A nanobody against a bacterial YdhG-like protein

A tyrosine in a loop, its ring offering a broad surface beside a polar asparagine, was the landmark of this site on a bacterial YdhG-like domain-containing protein. All structures and outcomes described here were predicted by computation, and none was measured.

Target sequence: MSETNQCESLEAYFNAQPEKTKQALLKLKECNLEVIPNTTELFNYNIPAYTLVEEGKREQQIMIAGYENHVGFYPNSTTIEKFKTELNGNKTGKGTVQFPLDKPLPKELIIKMIKFRLELLNTTKT

Starting nanobody: QVKLQESGGGLVQPGGSLRLSCASSVPVSSLIRIGWYRQAPGKQRELVAGIGGGGATNYADSVKGRFTISRDDAKNTVFLQMNSLTTEDTAVYYCNADIFGDGDLQSYWGQGTQVTVSS

This is the structural model for those sequences.
């Protein structure tokens, strides 16, 4: 998929969301952009993805998705396990957490999770 | 595991309409997306239409304005209304769904249903 096609697909994806979902997804996108230096926004697997390292493959990406009543955040299974206590009020699965649209996004927690994911990759590469 | 069952294919004249159905073994609202791909003989499989868990839709340029994807959450079913059909729409249509499960993205496919547009 060319850069132009990915850009158009991403714009279409966000614009097609219900308004509350779109607003929450954009905030979640901002958290990734704030934390991950030089991240690339991709439209992989029909959802937005953010590379954790240059040219990062799927396992080196964070994904987000829109649903009718929540947004999905997919930082990986190790990150979900690390923050299990802090995520106790949220629906989680292996590598997944849901943030309901009727509550504010926990920006500070999300940023901590993204930072942890980055640190994990840097430690593994060292 | 997600099981997908297509129905509604058949033979139709140019200018006619068909409605495809895809029944999902899990709630459609729990899927990242569910939709339709098609493959004509000798051609690559291509996206036709998709609908996300939040209701966001996307369409191939070749079908915009003619095809409409929709979902019925109570029946765990997705529909593709195909209007103004041409012979170029002749293909096997596959239901496809993506879900984040067991720590990773997973993709599931139905068996396909034949759509033939012929005078």
């Amino acid at each position: 998929m060319s850069e132009t096609n990915q850009c158009e697909s991403l714009e279409a994806y966000f614009n097609a969301q219900p308004e509350k979902t779109k607003q929450a997804l954009l905030k979640l996108k901002e958290c990734n952009l704030e934390v991950i230096p030089n991240t690339t926004e991709l439209f992989n697997y029909n959802i937005p993805a953010y590379t954790l390292v240059e040219e990062g493959k799927r396992e080196q990406q964070i994904m987000i998705a829109g649903y009718e009543n929540h947004v999905g955040f997919y930082p990986n299974s190790t990150t979900i396990e690390k923050f299990k206590t802090e995520l106790n009020g949220n629906k989680t699965g292996k590598g997944t957490v849901q943030f309901p649209l009727d509550k504010p996004l926990p920006k500070e927690l999300i940023i901590k999770m993204i930072k942890f994911r980055l640190e994990l990759l840097n430690t593994t590469k060292t | 595991q997600v099981k997908l069952q297509e129905s509604g294919g058949g033979l139709v004249q140019p200018g006619g309409s068909l409605r495809l159905s895809c029944a999902s073994s899990v709630p459609v609202s729990s899927l990242i997306r569910i939709g339709w791909y098609r493959q004509a003989p000798g051609k690559q499989r291509e996206l036709v239409a998709g609908i996300g868990g939040g209701g966001a839709t996307n369409y191939a340029d070749s079908v915009k304005g003619r095809f409409t994807i929709s979902r019925d959450d109570a029946k765990n079913t997705v529909f593709l209304q195909m209007n103004s059909l041409t012979t170029e729409d002749t293909a096997v249509y596959y239901c496809n769904a993506d879900i984040f499960g067991d720590g990773d993205l997973q993709s599931y496919w139905g068996q396909g249903t034949q759509v033939t547009v012929s005078s």

Numbering runs sequentially along each chain, without an antibody scheme, and every mutation belongs to the binder. At the start, the binder's CDR3 loop lay against target Tyr45, Asn46, Met63 and Tyr74, with binder Asp104 forming a salt bridge to target Arg58. CDR1 met target Asn46 and Ile47, while CDR2 reached Ala16, Gln17 and Glu68. Each candidate was built on, and compared with, the best design so far, called the working design.

The first candidate changed glutamine 106 to tyrosine, at a CDR3 position with no lasting target contact. It ranked far lower. No reliable binding pose emerged, and the contacts offered no explanation.

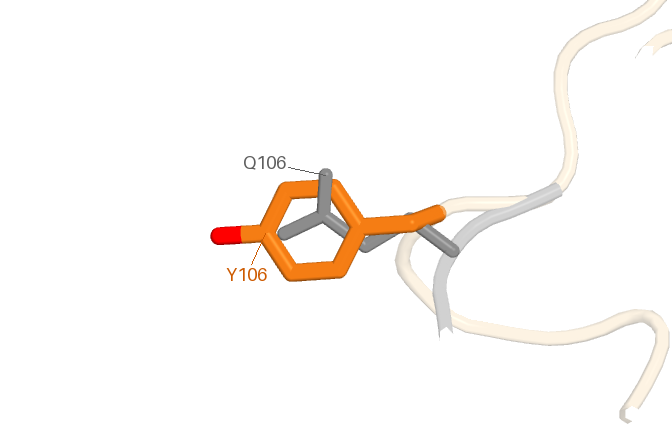
Glutamine 106 to tyrosine, overlaid on the earlier pose with no target residue near enough to draw; close-ups show old side chains in gray, new ones in orange and target residues in blue. Only one of the repeated predictions is pictured each time, with dashes for its possible hydrogen bonds; the text counts only contacts that most of the models share.

Next came glycine 103 to aspartate in CDR3, where the glycine shared a backbone hydrogen bond with target Lys94. Predicted binding was about the same, and the working design stood. The aspartate touched target Asn76 and hydrogen-bonded to Ser77, but the Lys94 bond went, as did the bond from binder Asp98 to target Asn46. Gains and losses may have cancelled.

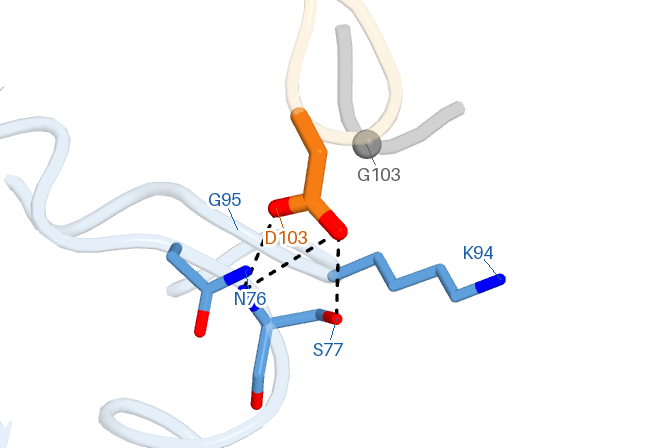
Glycine 103 to aspartate, with target Asn76, Ser77, Lys94 and Gly95.

Leucine 31 to valine in CDR1 was paired with aspartate 102 to glutamine in CDR3. The old residues only grazed target Tyr67 and Lys94, respectively. This candidate scored far below the working design and had no dependable pose. Either mutation could have been responsible.

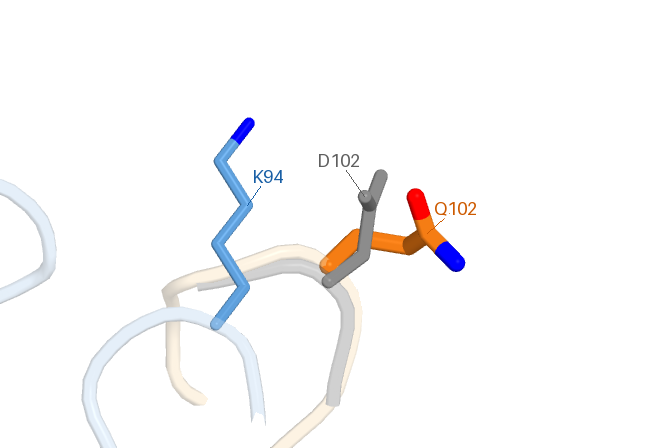
Aspartate 102 to glutamine, with target Lys94.

Leucine 105 to proline altered a CDR3 residue that rested on target Tyr45 and Met63. The result was a better predicted binder, which became the working design. Proline kept both partners and added target Arg58, while binder Ile32 gained target Asn46 and binder Phe100 traded target Gly95 for Met63. Proline restricts the backbone, so it may have steadied the loop while still supplying a nonpolar surface.

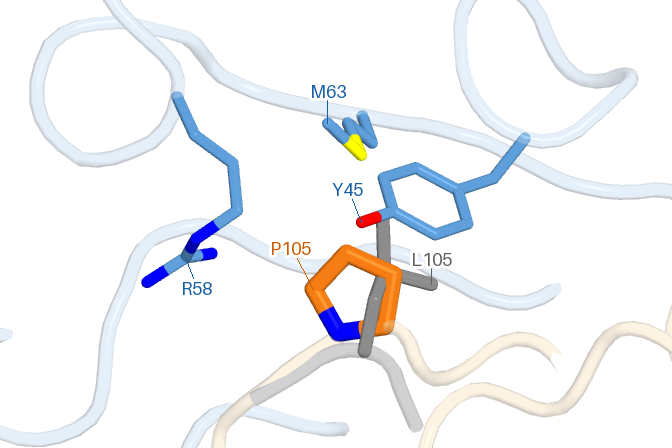
Leucine 105 to proline, with target Tyr45, Arg58 and Met63.

Serine 30 to asparagine in CDR1 came with glycine 53 to threonine in CDR2. Both old residues brushed target Tyr67, and the glycine also bordered Glu68. Predicted binding was far weaker. No trustworthy pose was found; a branched side chain might have crowded the glycine's place, but its effect was not isolated.

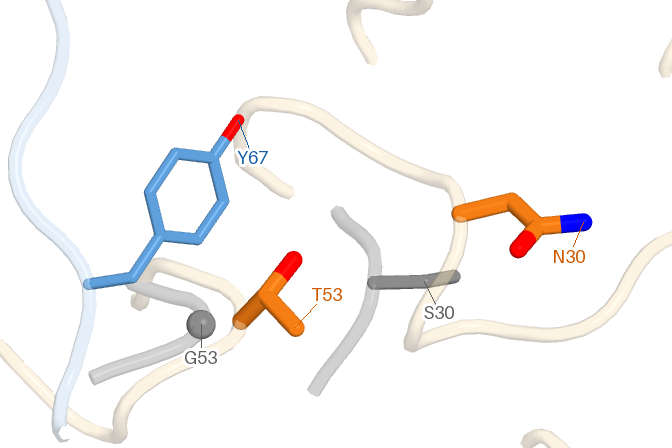
Glycine 53 to threonine and serine 30 to asparagine, with target Tyr67.

Arginine 33 to serine shortened a CDR1 side chain that lay against target Asn46. The candidate ranked lower. Serine made a hydrogen bond to Asn46, but neighboring binder Ile32 lost its contact there. The new bond apparently did not make up for the surface the long arginine had supplied.

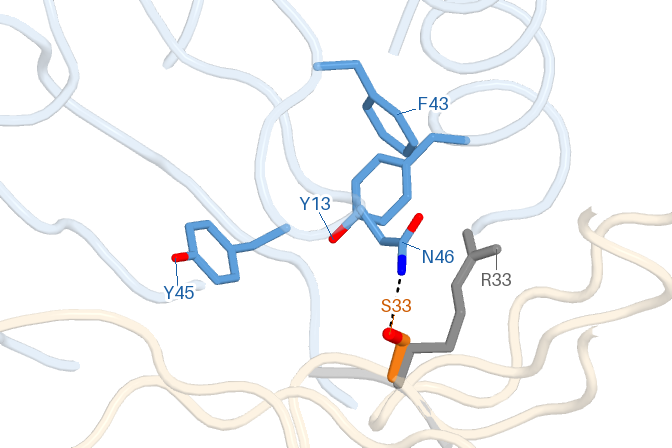
Arginine 33 to serine, with target Tyr13, Phe43, Tyr45 and Asn46.

Glycine 103 to phenylalanine put a ring on the residue whose backbone bonded to target Lys94. This was a poorer predicted binder. The ring leaned on target Ser77 and Lys94, and the glycine's bond disappeared. Binder Phe100 gained target Ile47, and binder Asp102 bonded to the backbone of target Gly95. These mixed changes did not clearly explain the decline.

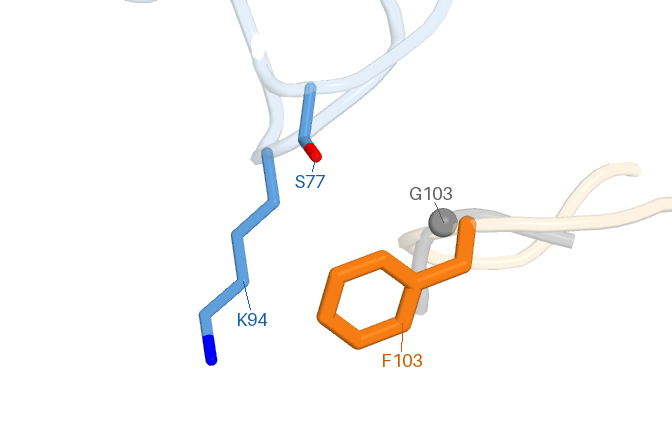
Glycine 103 to phenylalanine, with target Ser77 and Lys94.

Another candidate combined asparagine 58 to phenylalanine in CDR2 with serine 107 to threonine in CDR3. The asparagine had no persistent partner, and the serine sat against target Tyr45. The pair scored far above the working design and replaced it. The phenylalanine settled on Tyr13 and Ala16 in a target helix, whereas the threonine only skimmed Tyr45. Covering that nonpolar patch was the likelier source of the gain, though neither mutation was tested alone.

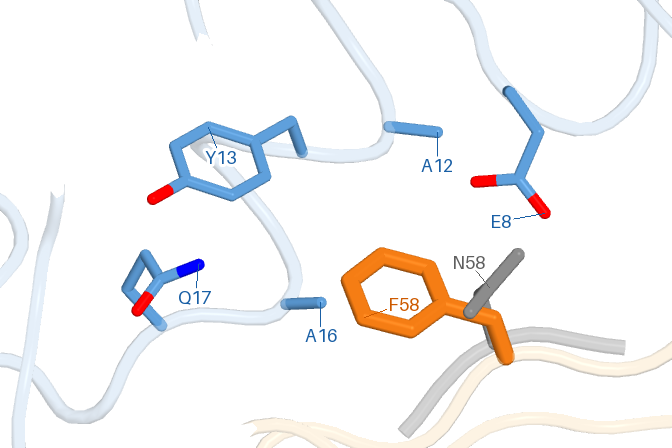
Asparagine 58 to phenylalanine, with target Glu8, Ala12, Tyr13, Ala16 and Gln17.

Glycine 53 to serine was joined by aspartate 102 to asparagine, at positions lightly touching target Glu68 and Lys94, respectively. Together they ranked far lower. The serine bonded to the backbone of target Gly66 and met Tyr67, and the asparagine still grazed Lys94. New backbone bonds formed too, but binder Ala56 lost target Gln17, Phe58 lost Tyr13, and Ile32 lost Asn46. CDR2 may have shifted away from the helix, and losing the negative charge near Lys94 could also have mattered.

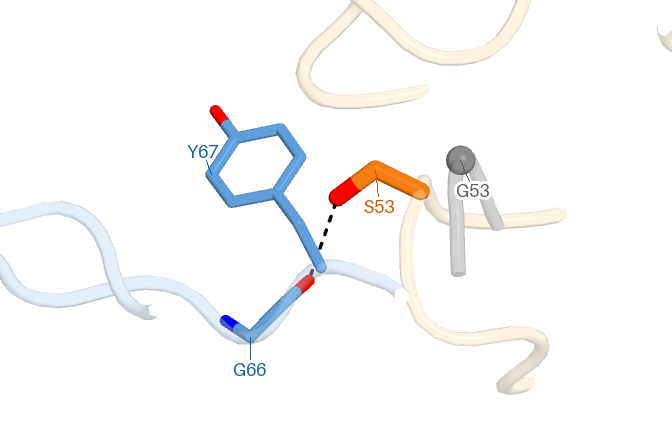
Glycine 53 to serine, with target Gly66 and Tyr67.

Leucine 31 to arginine accompanied phenylalanine 58 to tyrosine. The leucine was at the fringe of target Tyr67, and the phenylalanine covered target Tyr13 and Ala16. Predicted binding proved far weaker. Without a credible pose, the added charge and the added hydroxyl could not be judged separately.

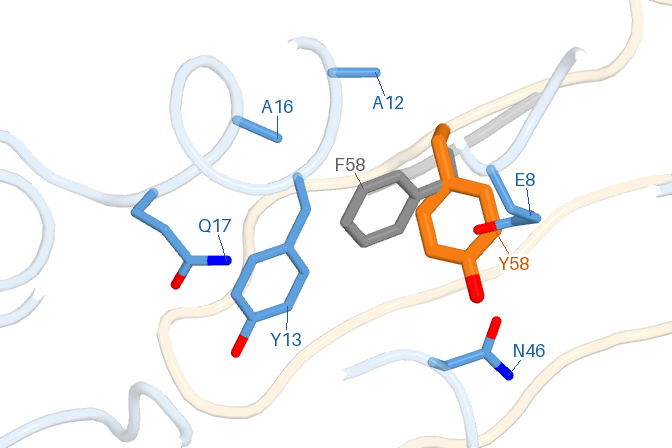
Phenylalanine 58 to tyrosine, overlaid on the earlier pose, with target Glu8, Ala12, Tyr13, Ala16, Gln17 and Asn46.

Serine 29 to valine in CDR1 and aspartate 102 to glycine changed residues in marginal contact with target Tyr67 and Lys94, respectively. The candidate scored far below the working design. Its contacts were essentially unchanged and did not explain why. Every replacement of binder Asp102 removed a negative charge near target Lys94, a possible common cause, but each came with a second mutation.

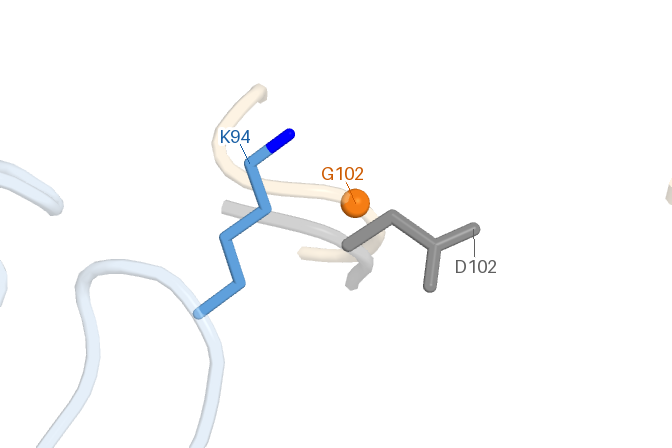
Aspartate 102 to glycine, with target Lys94.

Leucine 31 to tyrosine was tried with proline 105 to methionine. The leucine brushed target Tyr67, while the proline lay on target Tyr45 and Arg58. This made a far poorer predicted binder. The tyrosine found no stable partner, the methionine touched target Tyr45 and Met63 but not Arg58, and binder Ile32 lost target Asn46. A looser CDR3 was one plausible cause, although every candidate lacking Leu31 also fared badly.

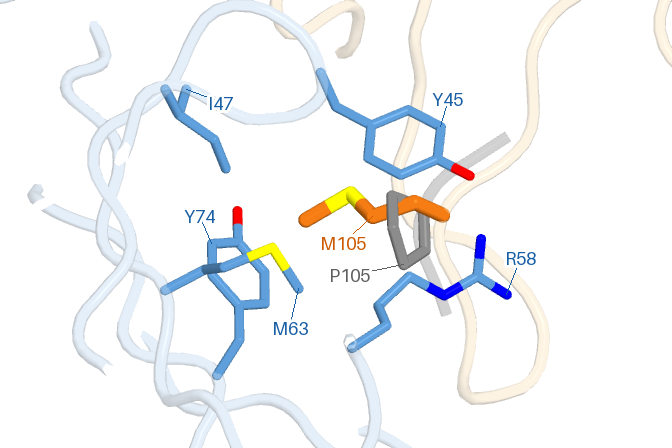
Proline 105 to methionine, with target Tyr45, Ile47, Arg58, Met63 and Tyr74.

Glycine 103 to tyrosine came at a point when the glycine only skirted target Arg58, Lys94 and Gly95. It ranked about level with the working design, which was retained. The ring rested against Lys94. As with aspartate and phenylalanine here, extra side-chain contact brought no predicted advantage.

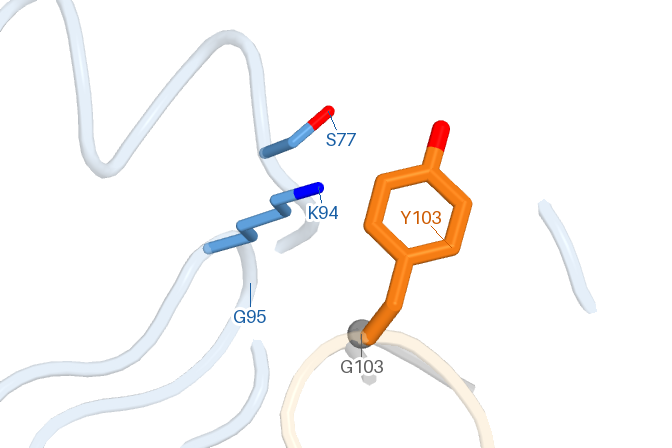
Glycine 103 to tyrosine, with target Ser77, Lys94 and Gly95.

Glycine 103 to leucine was combined with proline 105 to threonine, changing both that lightly engaged glycine and the ring lying on target Tyr45 and Arg58. The candidate ranked far lower. It yielded no convincing pose, perhaps because replacing a flexible residue and a rigid one so close together reshaped CDR3.

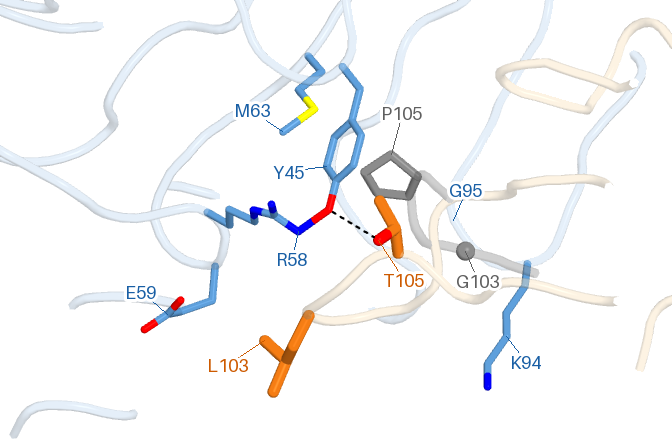
Proline 105 to threonine and glycine 103 to leucine, with target Tyr45, Arg58, Glu59, Met63, Lys94 and Gly95.

Glycine 54 to serine in CDR2 came with aspartate 98 to asparagine in CDR3. The glycine had faint contact with target Pro18, Gly66, Tyr67 and Glu68, while the aspartate touched target Tyr45 and hydrogen-bonded to Asn46. Predicted binding was stronger, and this became the working design. The serine bonded to target Gln17 and nestled against Pro18 and Tyr67. The asparagine kept the aspartate's contacts and added a bond to the Tyr45 backbone, plausibly because an amide can donate hydrogen bonds where a carboxylate cannot. Binder Gly53 and Gly103 also regained their backbone bonds to target Glu68 and Lys94. Either mutation, or both, could have produced the gain.

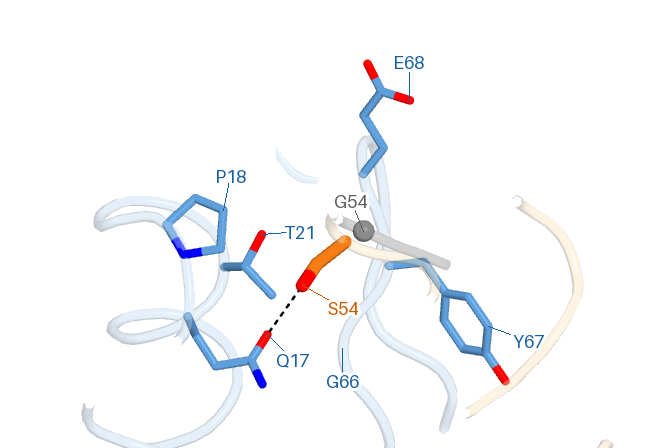
Glycine 54 to serine, with target Gln17, Pro18, Thr21, Gly66, Tyr67 and Glu68.

Arginine 33 to glutamine was paired with proline 105 to valine. The arginine touched target Asn46, and the proline touched target Tyr45, Arg58 and Met63. The pair scored below the working design. Glutamine still reached Asn46, but binder Ile32 lost that contact and Asn98 lost its bond there. Valine kept Tyr45 and Met63 without Arg58. A new salt bridge from binder Asp102 to target Lys94 apparently did not compensate, and the two mutations' shares remained unclear.

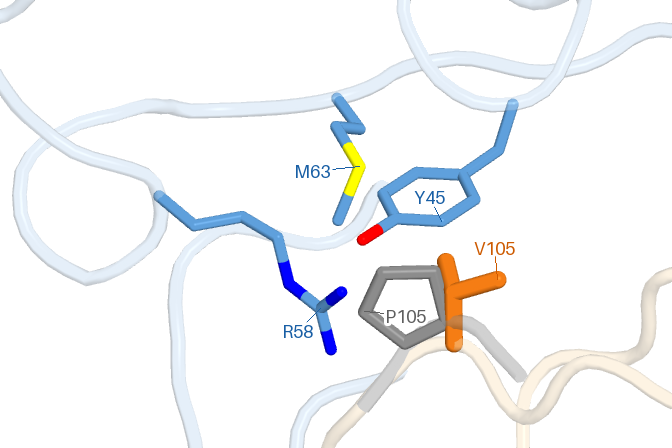
Proline 105 to valine, with target Tyr45, Arg58 and Met63.

The best design overall therefore carried glycine 54 to serine, asparagine 58 to phenylalanine, aspartate 98 to asparagine, leucine 105 to proline and serine 107 to threonine. It ranked far higher than the starting nanobody, with a confidently predicted interface.

Final nanobody: QVKLQESGGGLVQPGGSLRLSCASSVPVSSLIRIGWYRQAPGKQRELVAGIGGSGATFYADSVKGRFTISRDDAKNTVFLQMNSLTTEDTAVYYCNANIFGDGDPQTYWGQGTQVTVSS

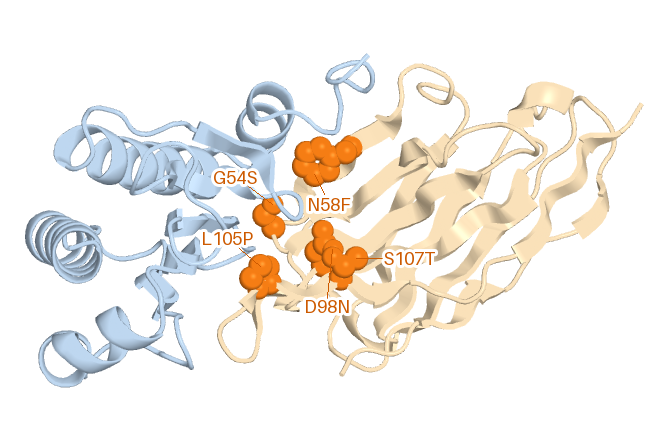
The whole final complex, with the target in pale blue, the binder in pale orange and side chains that differ from the start as orange spheres.

The predictions favored a binder that enclosed target Tyr45 and Asn46, with proline at 105, the long arginine at 33, isoleucine at 32 and an amide at 98. They also favored phenylalanine at 58 over target Tyr13 and Ala16, and a small hydrogen-bonding serine at 54 beside target Gln17. Support for positions 54, 58 and 98 came only from paired mutations. Binder Phe100 against target Met63, Tyr74 and Thr96, and the salt bridges from binder Asp104 to target Arg58 and framework Arg71 to target Glu68, completed the interface but were never varied.

The predictions argued against serine at 33 and tyrosine at 106, and gave no reason to enlarge Gly103. Less directly, they favored leaving binder Leu31, Gly53 and Asp102 alone, since every pair that altered one ranked far lower. New contacts alone were a poor guide, especially when they came at the expense of those around target Asn46.